# Nanobody mutations against a Diaphorina citri tetratricopeptide repeat protein

The target is tetratricopeptide repeat protein 12-like isoform X2 from Diaphorina citri, possibly a single domain of it. The site is a mostly helical surface with a short loop, where aliphatic side chains lie among charged ones.

Target sequence: MMYDFMRSVEIDAMRRFEERKARQDIADHFKANGNKAFQSGQYEAALVQYDKAIEQVRDSPVLYTNRALTLLHLQLYDPVLPDCDKALRLDEDNMKAHLYKARAMHNLGQREEAKEYIRELVEKYPTRRKLVENYTQAFEQE

Starting nanobody (VHH): DVQLQESGGGLVQAGGSLRLSCAASGSSFRIYAMGWWRQAPGKEREFVARITNNGNTKLADSVKGRFTISIDSAENTLALQMNRLKPEDTAVYYCFAILYRMYWGQGTQVTVSS

This is the structural model for those sequences.
């Protein structure tokens, strides 16, 4: 009785592991295709691929920041915000998500809010100050 | 949530024209961009055209000068005007829309005969 229960738990745990690994492999495939399209400047194709990757794996911050950056290149700023917020819920220290969020806020006309967000970011991450300032300088002309 | 319905596909002779339409229905969330992909038999899907909610357009090189994309913002209806059609334009044309994720229509067949 106890042996049968423990074996049943082990079989179920193995099945869940194999299913998760299969989803991760599929997501890795779509992510690689998205990266290739992105590097070629094919942002519409990249968006399709990252979307498919996220359908398989929903807890990877890098997929959401990749999709957010793709959306920034497409100048679709509104949907950048929820992607960045998801990435930050998964990894609150994700600097790409913070910077992409500030860039989207700026381009949506929320300029003072973006400046305040950047100021708070530099205060919280002083060792990343140069990175933050350089990125901000790059998008302030947008 | 959002459903996309294509229309306007069919059979046309080479050199002819077709106008595809895509209507969006369902929840009233803002659509940030709409466009078209196509898939010819035995080929991978390829991008055709897209238009953003501020009017910016992009067309694939293979259709530039022949296809025009537009949106009727009052009706949330996407149109693709396809002129000087060639047999290589034969494909299933899929409408897509970008909200917080991508949404796809069921596709409409376009067949261009010699």
């Amino acid at each position: 009785m106890m042996y049968d229960f423990m074996r049943s738990v082990e079989i179920d745990a193995m099945r869940r592991f194999e299913e998760r690994k299969a989803r991760q492999d599929i997501a890795d495939h779509f992510k690689a295709n998205g990266n290739k399209a992105f590097q070629s400047g094919q942002y519409e194709a990249a968006l399709v691929q990252y979307d498919k990757a996220i359908e398989q794996v929903r807890d990877s911050p890098v997929l959401y920041t990749n999709r957010a950056l793709t959306l920034l290149h497409l100048q679709l700023y509104d949907p950048v915000l929820p992607d960045c917020d998801k990435a930050l819920r998964l990894d609150e220290d994700n600097m790409k998500a913070h910077l992409y969020k500030a860039r989207a806020m700026h381009n949506l006309g929320q300029r003072e809010e973006a400046k305040e967000y950047i100021r708070e970011l530099v205060e919280k991450y002083p060792t990343r100050r140069k990175l933050v300032e350089n990125y901000t300088q790059a998008f302030e002309q947008e | 949530d959002v459903q996309l319905q294509e229309s306007g596909g069919g059979l046309v002779q080479a050199g002819g024209s077709l106008r595809l339409s895509c209507a969006a229905s369902g929840s009233s969330f803002r659509i940030y961009a709409m466009g078209w992909w196509r898939q010819a038999p035995g080929k991978e899907r390829e991008f055709v055209a897209r238009i953003t909610n501020n009017g910016n357009t992009k067309l694939a090189d293979s259709v530039k000068g022949r296809f025009t994309i537009s949106i009727d913002s009052a009706e949330n209806t996407l149109a693709l005007q396809m002129n000087r059609l060639k047999p290589e334009d034969t494909a299933v044309y899929y409408c897509f829309a970008i909200l917080y994720r991508m949404y796809w229509g069921q596709g409409t067949q376009v067949t261009v005969s010699s």

Numbering runs sequentially along each chain and follows no antibody scheme. All structures and binding effects here, however plausible, are computed predictions and not measurements.

At the start, the binder's framework residues W37, F47 and W104 cover target E44, A45 and V48. CDR1 meets target L76, D78 and P79, CDR2 meets E44 and L76, and CDR3 lies across L47, V48, D51 and L76. Every mutation is in the binder, and each mutant is built on and compared with the template, the best design up to that point.

Mutant 1. R50K+K58N alters two CDR2 residues that both form salt bridges with target E44. With these applied, predicted binding is much reduced. The mutant has no reliable docked position. Lysine has less reach and fewer hydrogen-bond donors than arginine, and asparagine is uncharged, so weaker pairing with E44 is plausible, though neither mutation can be blamed alone.

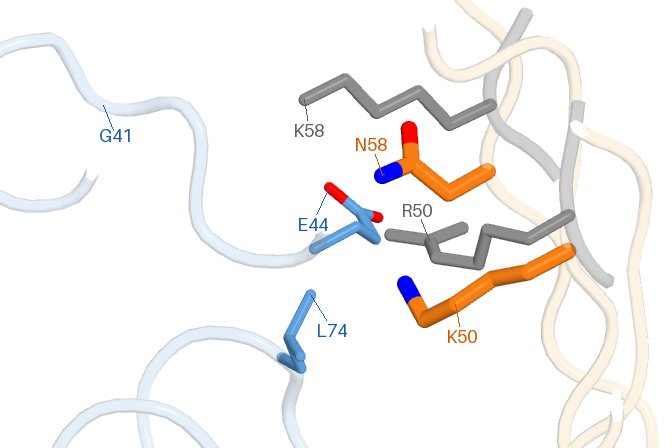
R50K+K58N near target G41, E44 and L74, with old side chains gray, new ones orange and target residues blue. Throughout, dashed lines are the polar contacts of just the one model drawn; the text goes by what most predictions agree on, which may be fewer bonds.

Mutant 2. Y100R replaces a CDR3 tyrosine that only grazes target R67. After this mutation, the binder is expected to bind more loosely. Its placement becomes uncertain, perhaps because the new positive charge is unwelcome near R67.

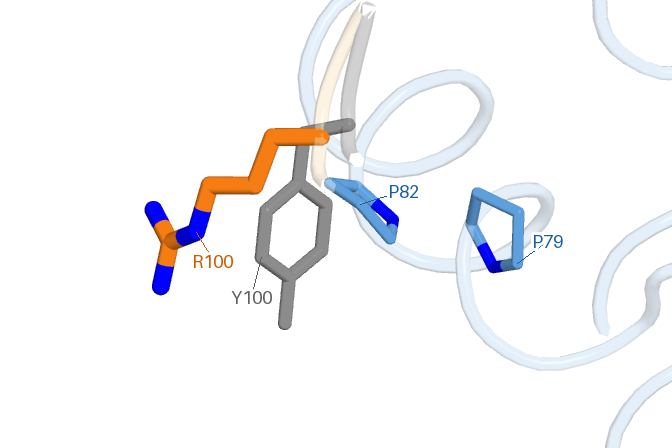
Y100R with target P79 and P82.

Mutant 3. M102R changes the CDR3 methionine lying against target L47, V48 and D51. The variant is predicted to bind far less strongly, and no dependable complex emerges. Arginine could in principle pair with D51, but burying its charge against L47 and V48 likely costs more than that would return.

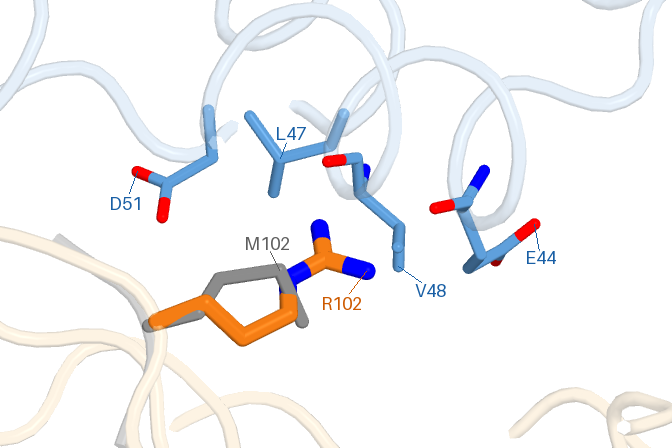
M102R laid onto the template's pose, with target E44, L47, V48 and D51.

Mutant 4. I98P acts on the CDR3 isoleucine that rests on target L47 and L76. With I98P applied, modelled binding is sharply reduced. The binder finds no settled position. Proline offers less hydrophobic reach and restricts the backbone, which may distort the loop.

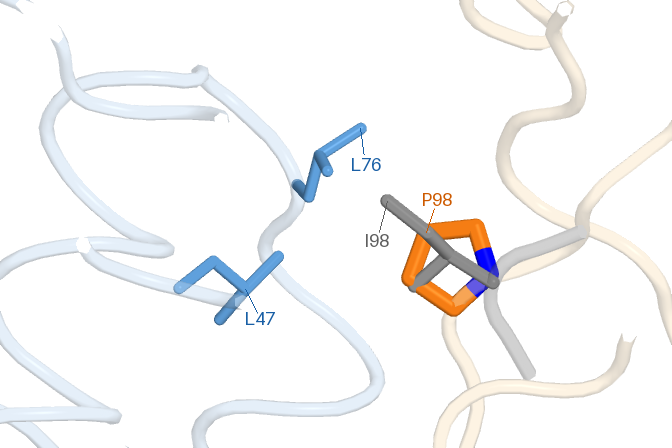
I98P with target L47 and L76.

Mutant 5. R30K+Y100N changes two peripheral residues: R30 in CDR1 brushes target D78, and Y100 brushes target R67. After these mutations, the binder is expected to bind more loosely. K30 makes no lasting contact, N100 still just reaches R67, and the binder's M102 gains a backbone hydrogen bond to D51. Losing the approach to D78 may matter, but the mutations' effects cannot be separated.

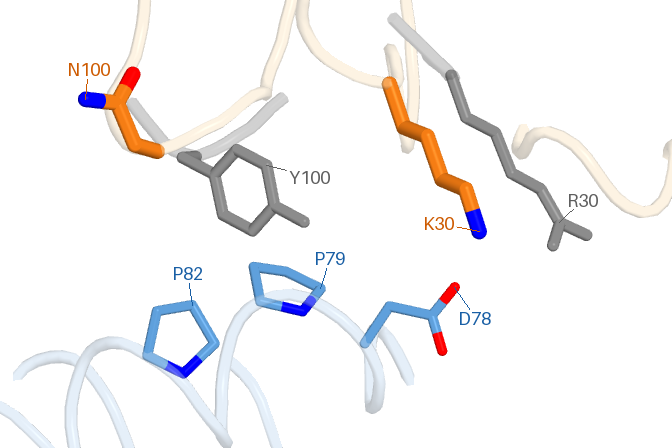
R30K+Y100N with target D78, P79 and P82.

Mutant 6. Y32R+A33T alters neighboring CDR1 residues, Y32 lying on target D78 and P79 and A33 on target L76. The variant is predicted to bind far less strongly. Its binding mode is unresolved. Arginine may be a poor substitute for a ring against P79, or threonine may crowd L76.

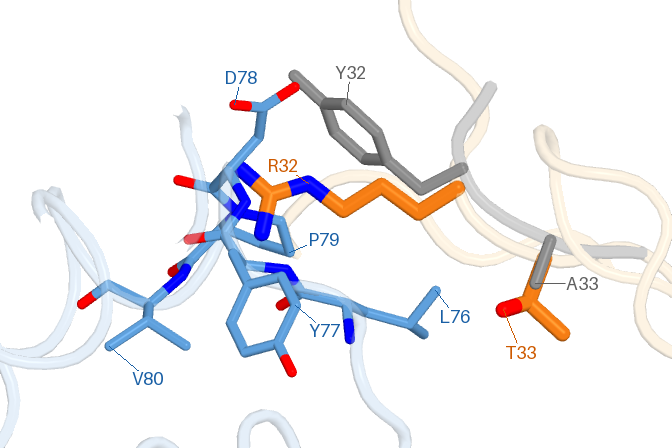
Y32R+A33T laid onto the template's pose, with target L76, Y77, D78, P79 and V80.

Mutant 7. K58Y replaces the CDR2 lysine that lies against target E44 and pairs with its charge. With K58Y applied, computed binding is reduced. The docking is no longer trustworthy, and a likely reason is that, in this template, tyrosine gives up the salt bridge without finding a compensating contact.

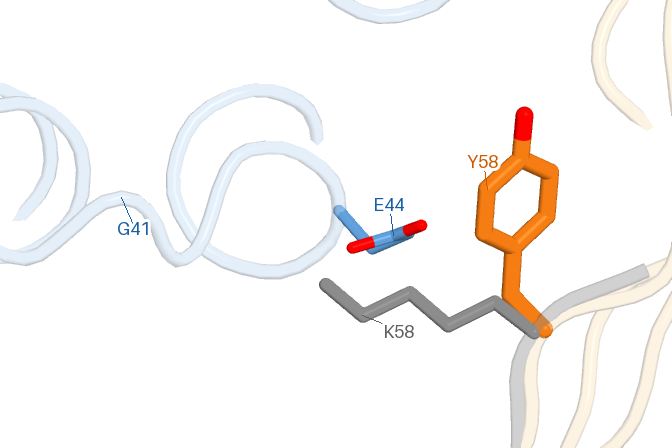
K58Y laid onto the template's pose, with target G41 and E44.

Mutant 8. Y100H puts a smaller, more polar ring at the CDR3 position that skims target R67. After Y100H, the binder is expected to bind more loosely. No clear pose results, and tyrosine's marginal contact does little to explain why.

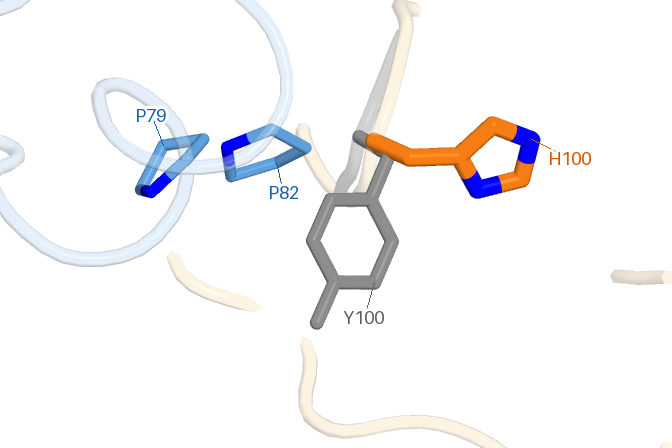
Y100H with target P79 and P82.

Mutant 9. N56H changes a CDR2 asparagine in faint contact with target Q75. The variant is predicted to bind less strongly. Its position on the target is doubtful; a small amide may suit Q75 better than a ring does, but the evidence is thin.

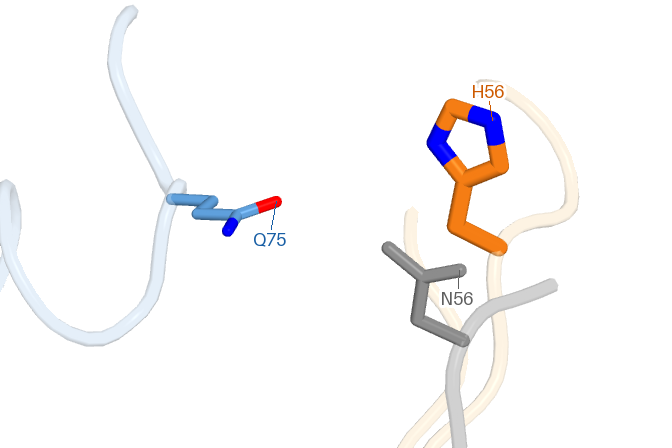
N56H with target Q75.

Mutant 10. M102L swaps the methionine on target L47, V48 and D51 for a branched hydrophobic residue. With M102L applied, predicted binding is greatly enhanced, and this mutant becomes the template. L102 keeps those partners and adds a backbone hydrogen bond to D51, while the backbone of binder Y100 bonds to target R67. Leucine is less flexible than methionine and may seat CDR3 more firmly. The D51 bond alone is unlikely to explain the gain, since mutant 5 has it too.

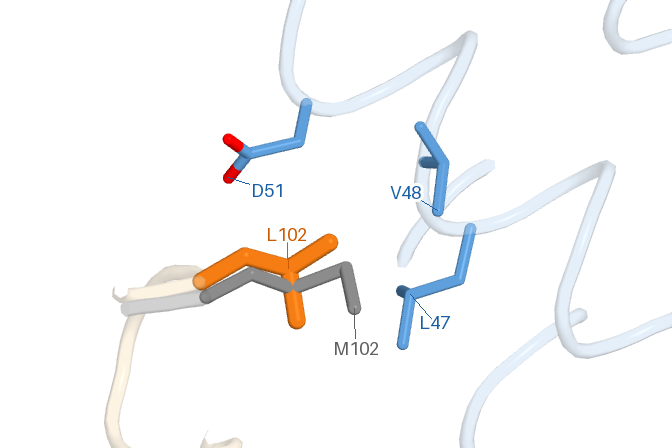
M102L with target L47, V48 and D51.

Mutant 11. Y32L+L102F trades the CDR1 ring on target D78 and P79 for an aliphatic side chain, and the CDR3 leucine on target L47, V48 and D51 for a ring. After these mutations, the binder is expected to bind much more loosely. No credible pose remains. Phenylalanine may be too bulky at 102, leucine may cover P79 poorly, or both.

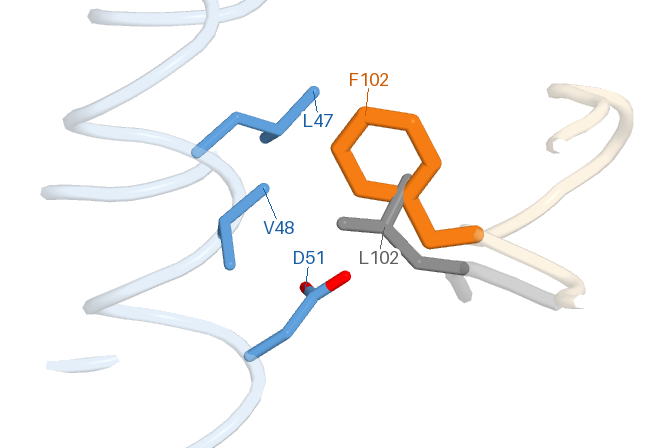
L102F with target L47, V48 and D51.

Mutant 12. I98F enlarges the CDR3 residue touching target L47 and L76. The variant is predicted to bind more strongly, and it becomes the template. F98 keeps L47 and exchanges L76 for L71 and P79, suggesting that the ring fills a hydrophobic hollow that isoleucine only partly occupies. This apparently outweighs the packing lost between binder A33 and L76 and between binder K58 and E44.

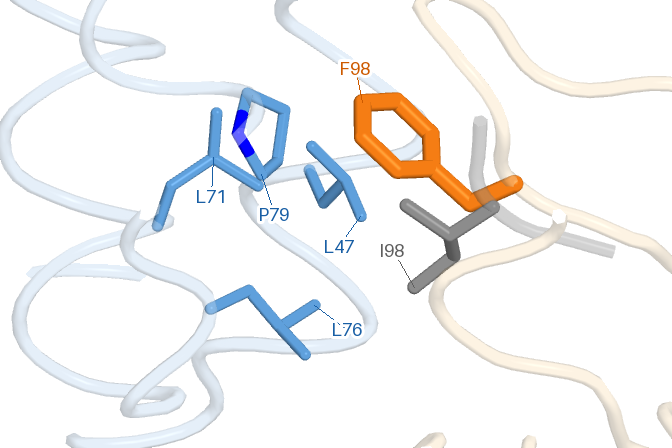
I98F with target L47, L71, L76 and P79.

Mutant 13. N56I+F98I changes the CDR2 asparagine, which now hydrogen-bonds to target Q75, and the CDR3 ring on target L47, L71 and P79. With both applied, modelled binding is much reduced. I56 has no stable partner, and I98 only skims L47, L76 and P79. Binder R50 gains a hydrogen bond to the L74 backbone but stops packing against E44, and binder Y100 leaves P79 and P82. Undoing I98F likely explains part of the drop, and the lost Q75 bond may add to it.

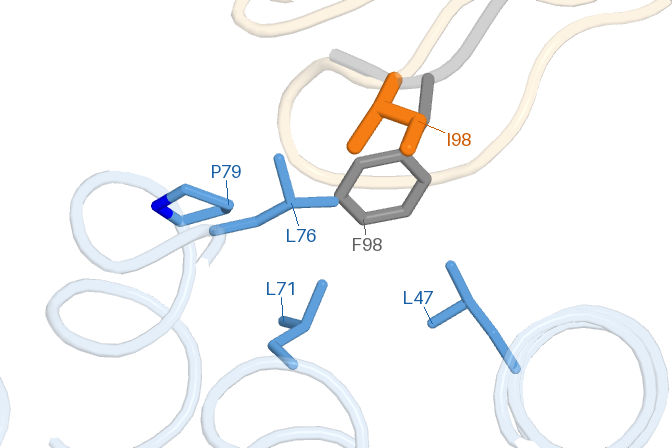
F98I with target L47, L71, L76 and P79.

Mutant 14. L102R replaces the leucine that covers target L47, V48 and D51 and bonds to D51 through its backbone. After L102R, the binder is expected to bind far more loosely. As with M102R, it cannot be placed reliably, which supports the view that this spot needs a nonpolar side chain despite the nearby acid.

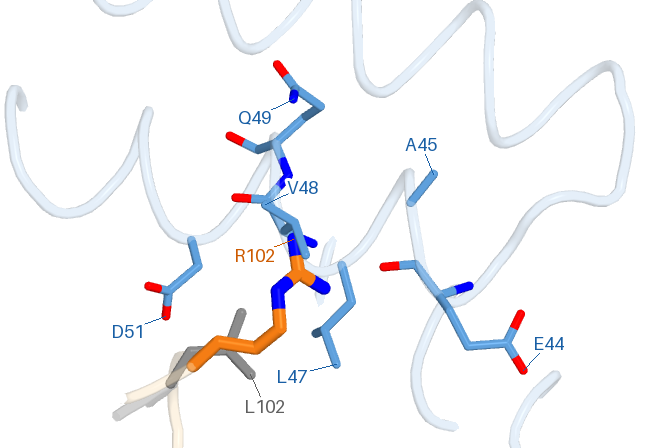
L102R laid onto the template's pose, with target E44, A45, L47, V48, Q49 and D51.

Mutant 15. R50N shortens and neutralizes the CDR2 residue that packs and forms a salt bridge with target E44. The variant is predicted to bind far less strongly. N50 hardly reaches E44, and renewed packing of binder A33 on L76 does not make up for it. This single mutation points to the R50 salt bridge as a main anchor.

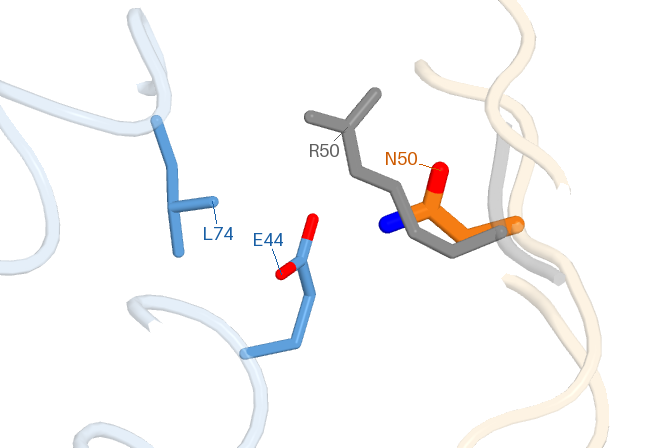
R50N with target E44 and L74.

Mutant 16. Y32F+T52N removes the hydroxyl from the CDR1 ring on target D78 and P79, and changes the CDR2 threonine on target L76. With these applied, computed binding is enhanced, and both enter the template. F32 retains the tyrosine's contacts, N52 stays on L76 while hydrogen-bonding to the L74 backbone, and binder A33 returns to L76. The new bond is a plausible contributor, but neither mutation is tested alone.

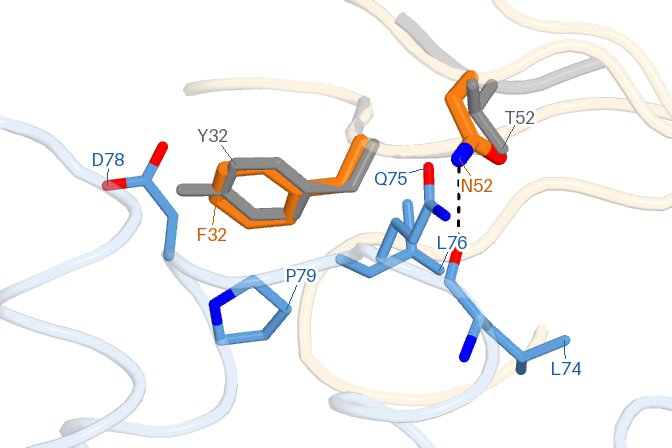
Y32F+T52N with target L74, Q75, L76, D78 and P79.

Mutant 17. F32I makes the CDR1 residue on target D78 and P79 aliphatic. After F32I, the binder is expected to bind more loosely. I32 keeps both partners and also touches L76, so the contacts alone do not explain the loss. A flat ring may fit against proline better than a branched chain does.

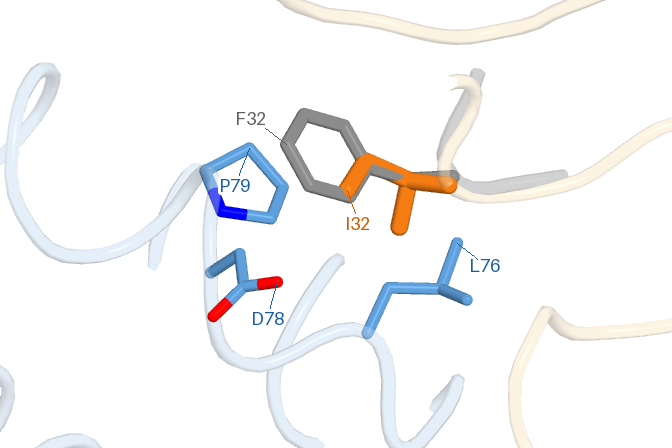
F32I with target L76, D78 and P79.

Mutant 18. K58F+Y100N changes the CDR2 lysine, by now scarcely touching target E44, and the CDR3 tyrosine, which lies on target P79 and P82 and bonds to R67 through its backbone. The variant is predicted to bind more strongly, and both mutations are kept. F58 packs against Q75, while N100 gives up the proline packing but keeps the R67 bond. In CDR2, R50 gains a hydrogen bond to the target's L74 backbone, N52 shifts its bond from there to the Q75 backbone, and N53 bonds to D78. This rearrangement may underlie the gain, though neither mutation can be credited alone. The contrast with mutants 5 and 7 suggests that both positions depend on their surroundings.

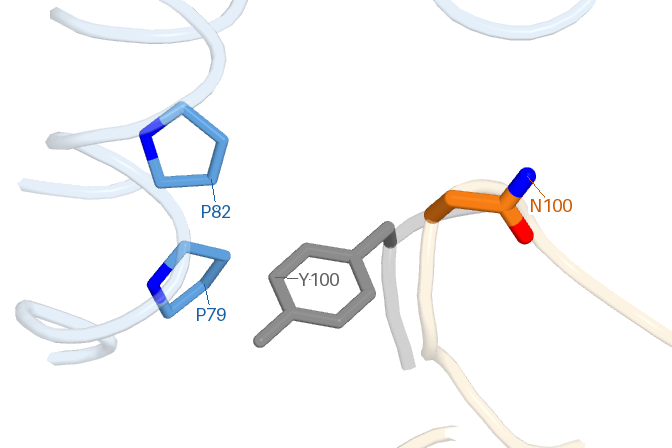
Y100N with target P79 and P82.

The best design is mutant 18, which carries Y32F+T52N+K58F+I98F+Y100N+M102L. It is predicted to bind far more strongly than the starting nanobody, with a confidently modelled interface that also includes salt bridges from binder R30 to target D78 and from binder R101 to target E55.

Final sequence: DVQLQESGGGLVQAGGSLRLSCAASGSSFRIFAMGWWRQAPGKEREFVARINNNGNTFLADSVKGRFTISIDSAENTLALQMNRLKPEDTAVYYCFAFLNRLYWGQGTQVTVSS

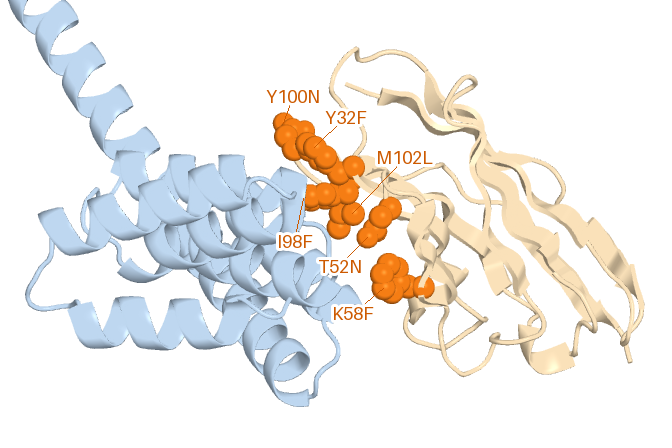
The final complex, with the target pale blue, the binder pale orange and the side chains that differ from the start as orange spheres.

The predictions favor a binder with a well-fitted hydrophobic CDR3: leucine at 102 against target L47, V48 and D51, and phenylalanine at 98 against target L47, L71 and P79. They also favor arginine at 50 to pair with target E44, and an aromatic ring at 32 over target D78 and P79. Binder W37, F47 and W104 cover the E44 to V48 stretch in both the starting and final designs, though they are never varied. Around target L74 to D78, the preferred design uses asparagines at 52 and 53 for hydrogen bonds and phenylalanine at 58 for packing. Support for N52, F58 and N100 comes only from paired mutations, so they are best carried over with their partners.

The predictions disfavor arginine at 102, proline at 98, asparagine at 50, isoleucine at 32, histidine at 56, and arginine or histidine at 100. On this target, an added charge appears to be a poor trade for close nonpolar packing, even beside an acidic residue.